The target is a glycosyltransferase from Treponema: MKKHAQVFMLDGVGINLEKFKAFFPEEKLALRSKYKYDSEDFIILYIAEFIPRKDHEFFIKNIPELRKQIPNLKVIMPGRGVQLKEMKILAVNLEVDDIVWFLGYRKDINLLCAISDLYVTTSRQEGLPISVIEAMASGLPIVASNIRGQTDAVVPGRNGQLYQLGNDADFVEKILALYKNPGLRAEMRKNNIEDSEKYSVDIAVEKMAEIYGECVRKNSILL

The starting design is a helical minibinder of 88 residues: HMSNIEEAKEVLKKAMKKAKPSEKKIFNELNKFIEETEKGKVNLKEMFKRRDELVEKGKKKLSKASMIALYVITALLAIELINREAKQ

Folding the sequences together gives this model.
């Protein structure tokens, strides 16, 4: 009785993962049509603040090669940060600004997940990779750097692929492997939805710990 | 231009004109779902649960064209609920 009540309270706090539930493939097409995305686009999503640790520069520098091998590639990069303007300039210089969509701050992250085909992160350092977990809950296959945090969430061949941090050729190869195998992506969608459910409680607990830590710091300062 | 709810109602109206008698019950359930969403009686968690139930029923009884309408309508309802949550 008490244990079930405590789990219910934690589940109530973790409601946010519910909005990331996977859409069916047929719904993706309807969503893309509604928002004027092309049904034939291959859409890669990276949700991150534009700061050095997230390494959008590494991602963008590899887009010319990805574009050569992925017809109709589009890359969606919501977020703000100190490097946003620099990354827009980089995309222009690399002549990929026509396919990289810098959306700024977005509240509809679950919609962006729903219309996308692949989640890619180039982060160099993570604790709990919340955006990866949210993408998994939406059914997106993952390509992530081979760092602690990411390796806890992403099992190669089950949830996505891991590339060696800083290795351009490996990064491109891992993305192409998923692009070329729609059957594997469909399998990963099912796995990722299943595997993400354990994190609904963990995310809620992590967020509550952050709130508690802020309250303690604020009270120490005021005192 | 049309709201997500207005567009969902229009898709349903067109689908019901072509619906077989065997499909009517599912479309009536879908109409009720649209109305409850409009009135704020459905949250996103419940939306996905009811969508899954309707899709399972639809796979057994709906034509391909009716299934497309079902998916379009449920996608529009999901967008509406996401947008309402974003405003709060």
């Amino acid at each position: 009785m008490k244990k079930h009540a405590q789990v219910f309270m934690l589940d109530g706090v973790g409601i946010n993962l519910e909005k990331f539930k996977a859409f069916f493939p047929e719904e993706k097409l309807a969503l893309r049509s509604k928002y004027k995305y092309d049904s034939e686009d291959f859409i890669i999503l990276y949700i991150a603040e534009f700061i050095p640790r997230k390494d959008h520069e590494f991602f963008i520098k590899n887009i010319p090669e990805l574009r050569k091998q992925i017809p109709n590639l589009k890359v969606i990069m919501p977020g703000r940060g100190v490097q946003l303007k620099e990354m827009k300039i980089l995309a222009v210089n690399l002549e990929v600004d026509d396919i990289v969509w810098f959306l700024g701050y977005r509240k509809d992250i679950n919609l962006l997940c729903a219309i996308s085909d692949l989640y890619v992160t180039t982060s160099r350092q993570e604790g709990l990779p919340i955006s990866v977990i949210e993408a998994m809950a939406s059914g997106l296959p993952i390509v992530a750097s081979n760092i602690r945090g990411q390796t806890d969430a992403v099992v190669p061949g089950r949830n996505g692929q891991l590339y060696q941090l800083g290795n351009d050729a490996d990064f491109v190869e891992k993305i192409l492997a998923l692009y070329k195998n729609p059957g594997l992506r469909a399998e990963m969608r099912k796995n990722n939805i299943e595997d993400s459910e354990k994190y609904s409680v963990d995310i809620a607990v992590e967020k509550m710990a952050e709130i508690y830590g802020e309250c303690v710091r604020k009270n120490s300062i005021l005192l | 231009h049309m709201s997500n709810i207005e567009e969902a109602k229009e898709v349903l109206k067109k689908a019901m004109k072509k619906a077989k008698p065997s499909e009517k019950k599912i479309f009536n359930e879908l109409n009720k779902f649209i109305e409850e969403t409009e009135k704020g009686k459905v949250n996103l968690k419940e939306m996905f649960k009811r969508r899954d139930e309707l899709v399972e029923k639809g796979k057994k009884k709906l034509s391909k064209a009716s299934m497309i309408a079902l998916y379009v309508i449920t996608a529009l309802l999901a967008i509406e609920l996401i947008n309402r949550e974003a405003k709060q």

All structures and binding effects here are computed predictions, so experiments might tell a different story.

The site takes in a target loop carrying Glu18, Lys19, Lys21, Ala22, Phe23 and Phe24, the following helix with Glu26, Glu27, Leu31, Lys34 and Tyr35, and a separate stretch around Asn110. It mixes aromatic and aliphatic surface with charges of both signs. The binder lays helix 3 mainly along the loop and helix 4 across the rest, while helix 1 supplies a salt bridge. Each variant is made from the running best, which at first is the starting design.

Does K45S/R51S reduce the binder's predicted affinity for the target?

Result: Yes, it reduces it, and both swaps are dropped. On binder helix 3, Lys45 rests against target Glu18. Binder Arg51 hydrogen-bonds to the backbone of target Ala22, lies against Phe24 and Glu27, and forms a salt bridge with that glutamate. With two serines, the binder cannot be placed reliably on the target. Serine is probably too short to make those contacts, though this variant cannot tell us which swap costs more.

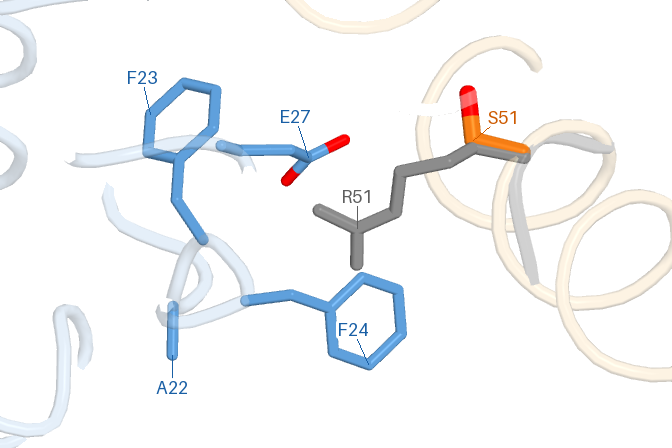
R51S, overlaid on the earlier design's pose, with the old side chain in gray, the new one in orange, and target Ala22, Phe23, Phe24 and Glu27 in blue. In every panel, a dashed line is a polar contact in that particular model; a bond that most other predictions lack is treated as absent in the text.

Is the A65S variant predicted to bind the target less well than the running best?

Result: Yes, weaker binding is predicted, so the starting design stays. Binder Ala65, on helix 4, has no consistent contact with the target, yet serine there leaves the binding arrangement uncertain. Serine generally favors a helix less than alanine does, but the contacts do not explain this loss.

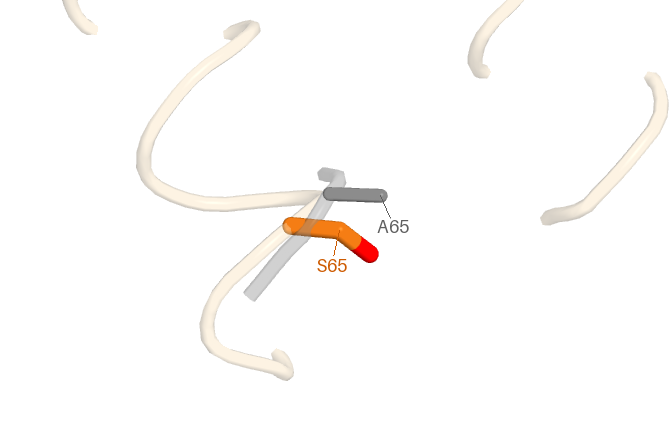
A65S on the binder, with no target residue near enough to be drawn.

Is the A65S/I82T variant expected to keep, gain or lose binding to the target?

Result: It is predicted to gain a great deal, and it becomes the running best with both swaps. Binder Ser65 makes no lasting contact. Further along helix 4, Ile82 only leans on target Asn110, whereas Thr82 hydrogen-bonds to it and also fits against Asp108 and Leu111. Elsewhere, binder Phe48 now meets target Lys19, binder Ile79 meets target Lys34, and the backbone of binder Ala86 hydrogen-bonds to target Lys107.

Since A65S alone does harm, the credit appears to belong to I82T. Threonine keeps a branched shape while offering a hydroxyl to the asparagine amide, which may seat this end of the helix more closely.

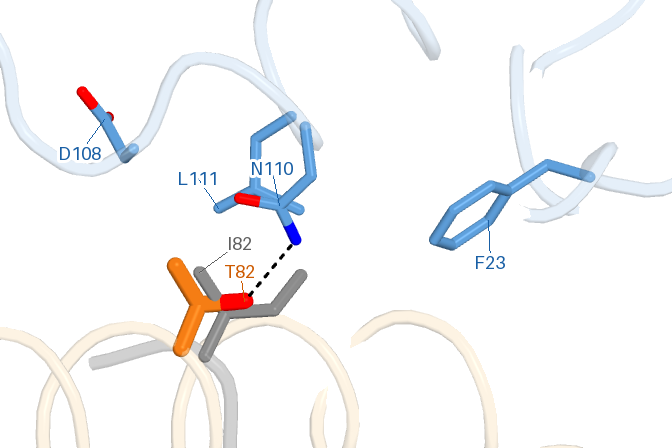
I82T, with target Phe23, Asp108, Asn110 and Leu111.

Does E7D lower the computed affinity for the target?

Result: Yes, it lowers it sharply, and Glu7 is kept. This residue on binder helix 1 forms a salt bridge with target Lys34, and so does the aspartate that replaces it. A side chain shorter by one carbon may hold the bridge in a poorer geometry, but the contacts themselves do not account for so large a drop.

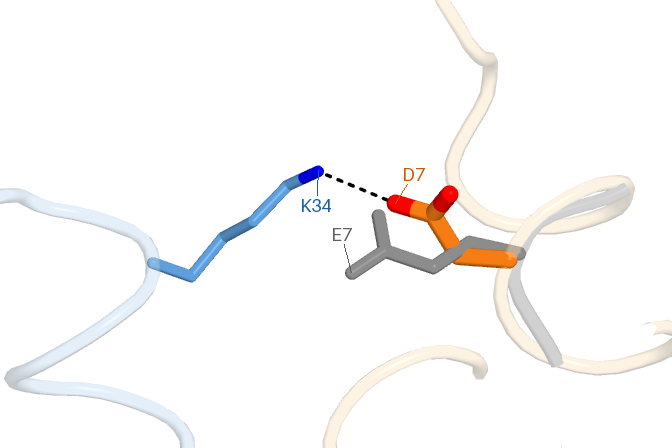
E7D, with target Lys34.

Would the R51L variant be expected to bind less well than the running best?

Result: Yes, much weaker binding is expected, and the swap is discarded. Leucine's side chain can supply neither the salt bridge from binder Arg51 to target Glu27 nor the hydrogen bond to the backbone of target Ala22, and no dependable complex emerges. Leucine could in principle still cover target Phe24, so the inference is that this position needs arginine's reach and polar tip as well as its hydrocarbon stem.

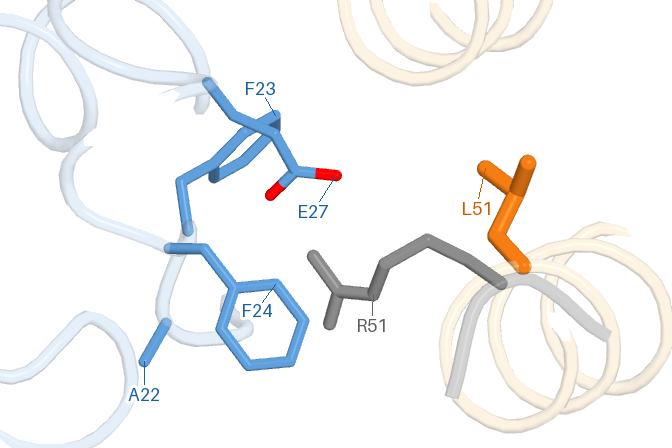
R51L, overlaid on the earlier design's pose, with target Ala22, Phe23, Phe24 and Glu27.

Can you say whether the T82V variant is expected to keep, gain or lose binding?

Result: It is predicted to lose heavily, so Thr82 stays. That binder threonine nestles against target Asp108 and Leu111 and hydrogen-bonds to Asn110; with valine, the binder's placement becomes unreliable. The two side chains have nearly the same shape, with a methyl standing in for the hydroxyl, which points to the hydrogen bond as the feature that matters.

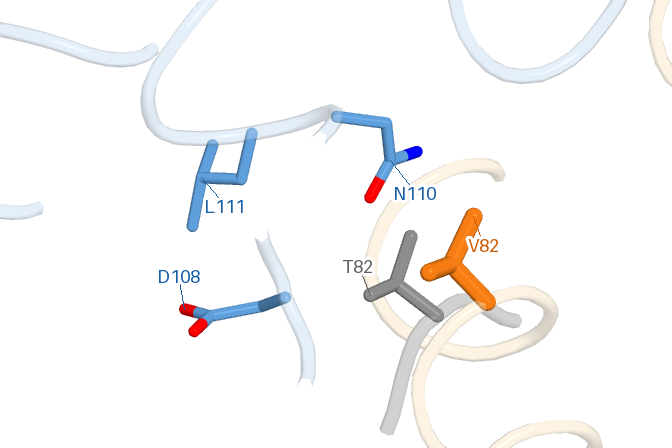
T82V, with target Asp108, Asn110 and Leu111.

Does A8I/I26V/E35K/I79L reduce the binder's modelled affinity?

Result: No, it raises it, and all four swaps enter the running best. Binder position 8 on helix 1 and positions 26 and 35 on helix 2 have no regular contact with the target before or after. On helix 4, Ile79 touches target Leu31, Lys34 and Tyr35, while Leu79 keeps the latter two and trades Leu31 for Leu111. Leucine's different branching may suit this largely nonpolar patch, or the other swaps may help the binder's own fold. Because they arrive together, none can be singled out.

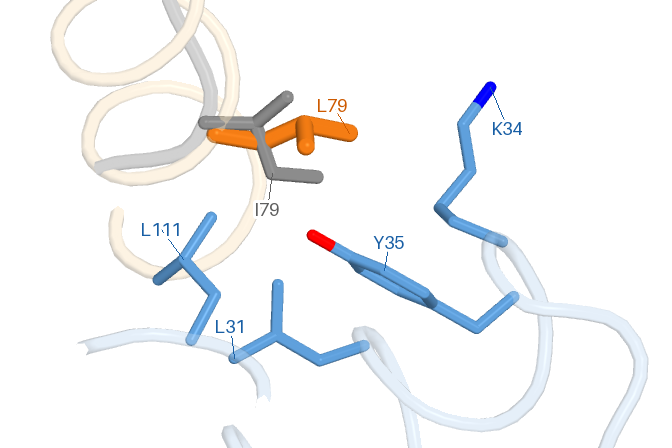
I79L, with target Leu31, Lys34, Tyr35 and Leu111.

Is weaker binding predicted for the K45Y variant than for the running best?

Result: Yes, far weaker binding is predicted, and the swap is left behind. Binder Lys45 lies against target Glu18, whereas the tyrosine variant finds no convincing position on the target. A broad, rigid ring may be hard to accommodate where a slender, flexible chain fits.

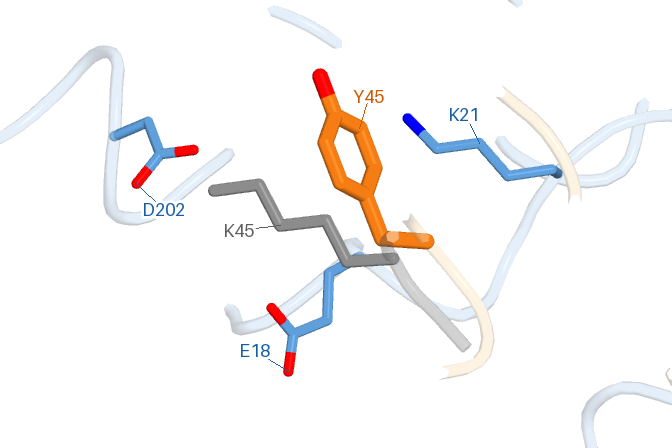
K45Y, overlaid on the earlier design's pose, with target Glu18, Lys21 and Asp202.

What about K45A: is that variant expected to keep, gain or lose binding?

Result: It is expected to keep about the same binding, and the running best retains Lys45. Alanine still touches target Glu18, as the lysine does. The positive charge and long chain therefore seem dispensable, which suggests that tyrosine's trouble comes from what it adds. It also makes R51S the likelier culprit in K45S/R51S, although serine at binder position 45 is untested alone.

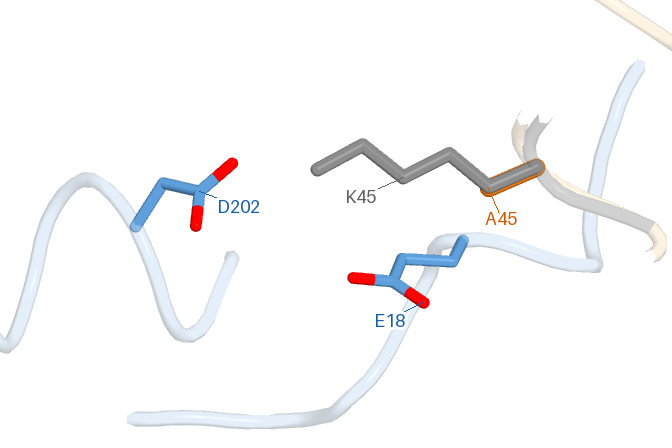
K45A, with target Glu18 and Asp202.

Does T82I reduce the predicted affinity for the target?

Result: Yes, it reduces it greatly, and threonine is retained. Back at binder position 82, isoleucine touches target Asn110 but gives up the hydrogen bond and the contacts with Asp108 and Leu111. Binder Phe48 also parts from target Lys19, and binder Ala86 loses both its packing and its backbone hydrogen bond with target Lys107. This reversal isolates the threonine's contribution and suggests that one small residue can influence how distant parts of the interface meet.

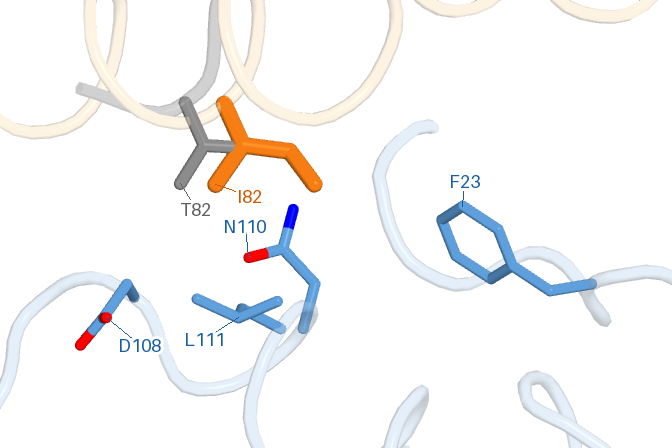
T82I, with target Phe23, Asp108, Asn110 and Leu111.

Would the E85K variant be expected to bind the target less well than the running best?

Result: Yes, much poorer binding is predicted, so Glu85 stays. Near the end of binder helix 4, this glutamate only grazes target Lys19, yet with lysine there is no well-defined complex. The swap brings a positive charge near another, and repulsion is a plausible cause, since charges can act without close packing.

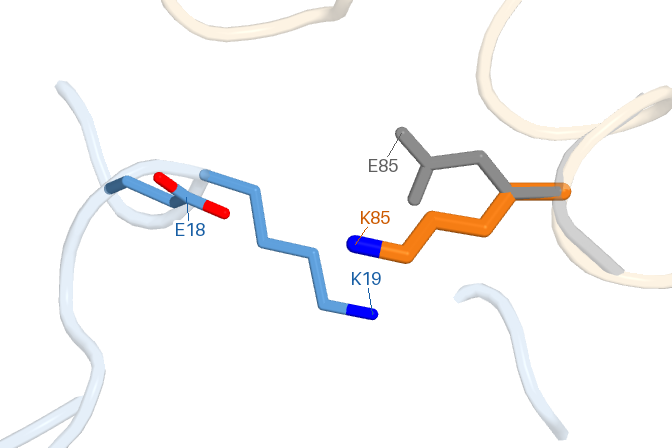
E85K, overlaid on the earlier design's pose, with target Glu18 and Lys19.

Is the F48L/L79Y variant predicted to keep, gain or lose binding?

Result: A large loss is predicted, and neither swap is carried forward. Binder Phe48, on helix 3, sits against target Lys19, Lys21 and Phe23, and binder Leu79 against target Lys34, Tyr35 and Leu111. The variant cannot be positioned with any certainty. Losing a ring at 48 may leave a gap, and adding one at 79 may crowd the surface, but the two effects cannot be separated here.

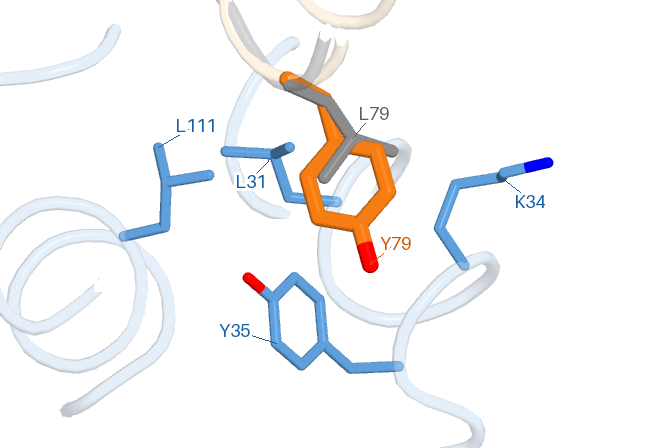
L79Y, overlaid on the earlier design's pose, with target Leu31, Lys34, Tyr35 and Leu111.

Does K45R weaken the binder's computed affinity?

Result: Yes, by a wide margin, and the running best is unchanged. Arginine preserves the charge that binder Lys45 holds beside target Glu18, yet the variant has no trustworthy placement. With alanine tolerated and both tyrosine and arginine costly, a bulky, flat end group seems a better explanation than charge.

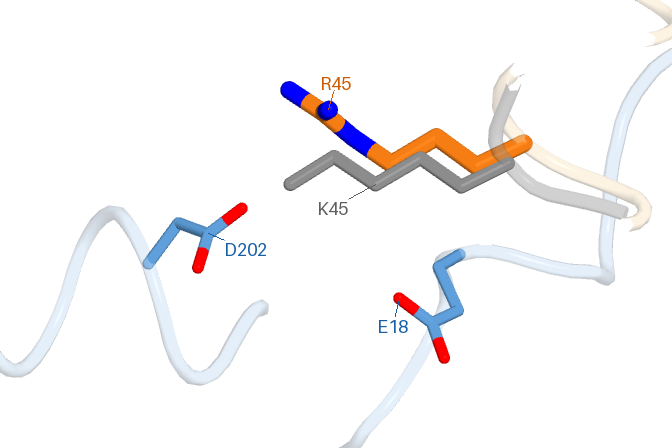
K45R, overlaid on the earlier design's pose, with target Glu18 and Asp202.

Is the E7Y/V72W variant predicted to bind less well than the running best?

Result: Yes, a steep fall in binding is expected, and both swaps are set aside. Binder Glu7 pairs with target Lys34, while Val72, on binder helix 4, just brushes target Ala30. With the two aromatic residues, it is unclear where the binder sits. Tyrosine cannot form the salt bridge and tryptophan may need more room than there is, so either or both could be responsible.

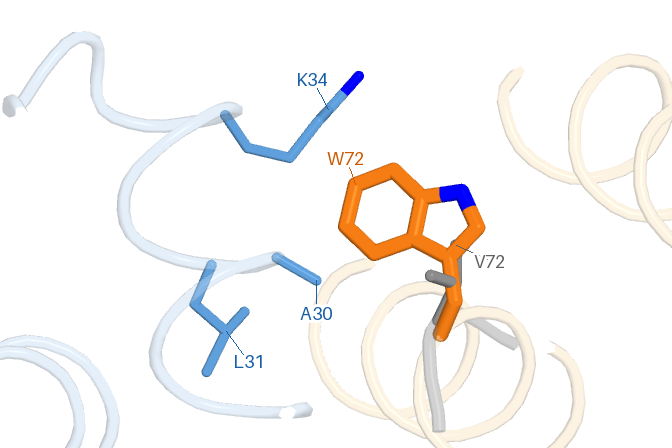
V72W, overlaid on the earlier design's pose, with target Ala30, Leu31 and Lys34.

Which do you expect of the N83E variant: that it keeps, gains or loses binding?

Result: It is predicted to gain binding, and it becomes the running best. Neither asparagine nor glutamate at position 83 of binder helix 4 holds a persistent contact with the target, so the contacts offer no explanation. Glutamate's greater preference for helices might contribute, as might a longer-range attraction to the target's lysines, but both are conjecture.

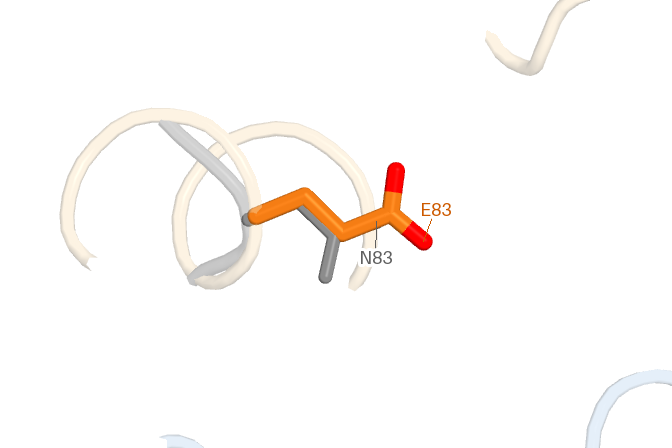
N83E on the binder, with no target residue close enough to appear.

Does E7K/R51W/Y71R/A75Y reduce the binder's predicted affinity for the target?

Result: Yes, it reduces it severely, and none of the swaps is kept. In the running best, binder Glu7 pairs with target Lys34, and binder Arg51 engages target Ala22, Phe24 and Glu27. On binder helix 4, Tyr71 covers target Phe24, Glu26 and Glu27, and Ala75 tucks against target Glu27 and Leu31. The variant yields no reliable complex. A reversed charge, lost salt bridges, a missing ring and added bulk could each contribute, in proportions we cannot tell.

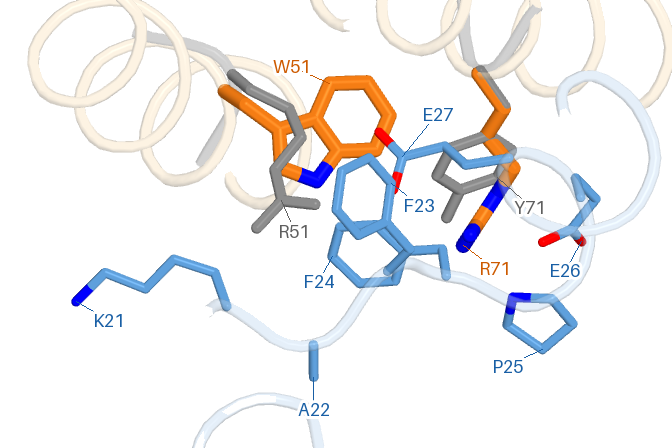
Y71R and R51W, overlaid on the earlier design's pose, with the target stretch from Lys21 to Glu27.

The best design overall carries A8I/I26V/E35K/A65S/I79L/I82T/N83E. Its interface is modelled with confidence, and it is predicted to bind far better than the starting design.

Its sequence is: HMSNIEEIKEVLKKAMKKAKPSEKKVFNELNKFIKETEKGKVNLKEMFKRRDELVEKGKKKLSKSSMIALYVITALLALELTEREAKQ

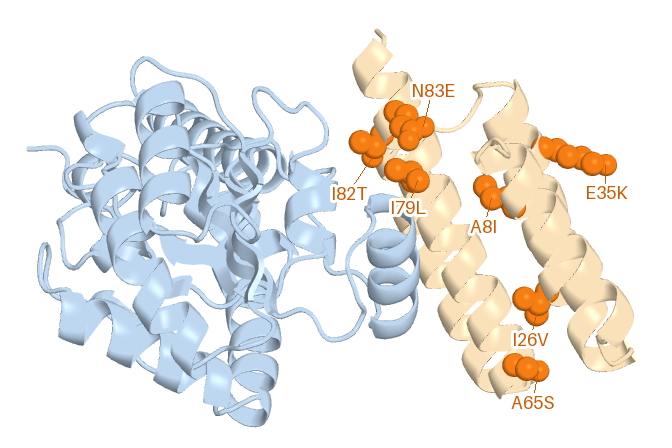
The whole final complex, with the target in pale blue, the binder in pale orange, and side chains that differ from the start as orange spheres.

What, then, does this target want from a binder? The predictions most clearly favor threonine at binder position 82, small enough to fit by target Asp108 and Leu111 and able to hydrogen-bond to Asn110. They also favor three matched charges: binder Arg51 for target Glu27 and the Ala22 backbone, binder Glu7 at its full length for target Lys34, and binder Glu85, which forms a salt bridge with target Lys19 in the final complex. Binder Phe48, Tyr71, Ala75 and Leu79 supply packing around target Phe23, Phe24, Leu31 and Tyr35, though these positions are tested only in combinations. Glutamate at binder position 83 helps without any steady contact.

The predictions count against nonpolar replacements at binder positions 82 and 51, a shorter acid at 7, and a positive charge at 85. At binder position 45 they accept lysine or alanine, but disfavor the bulkier tyrosine and arginine.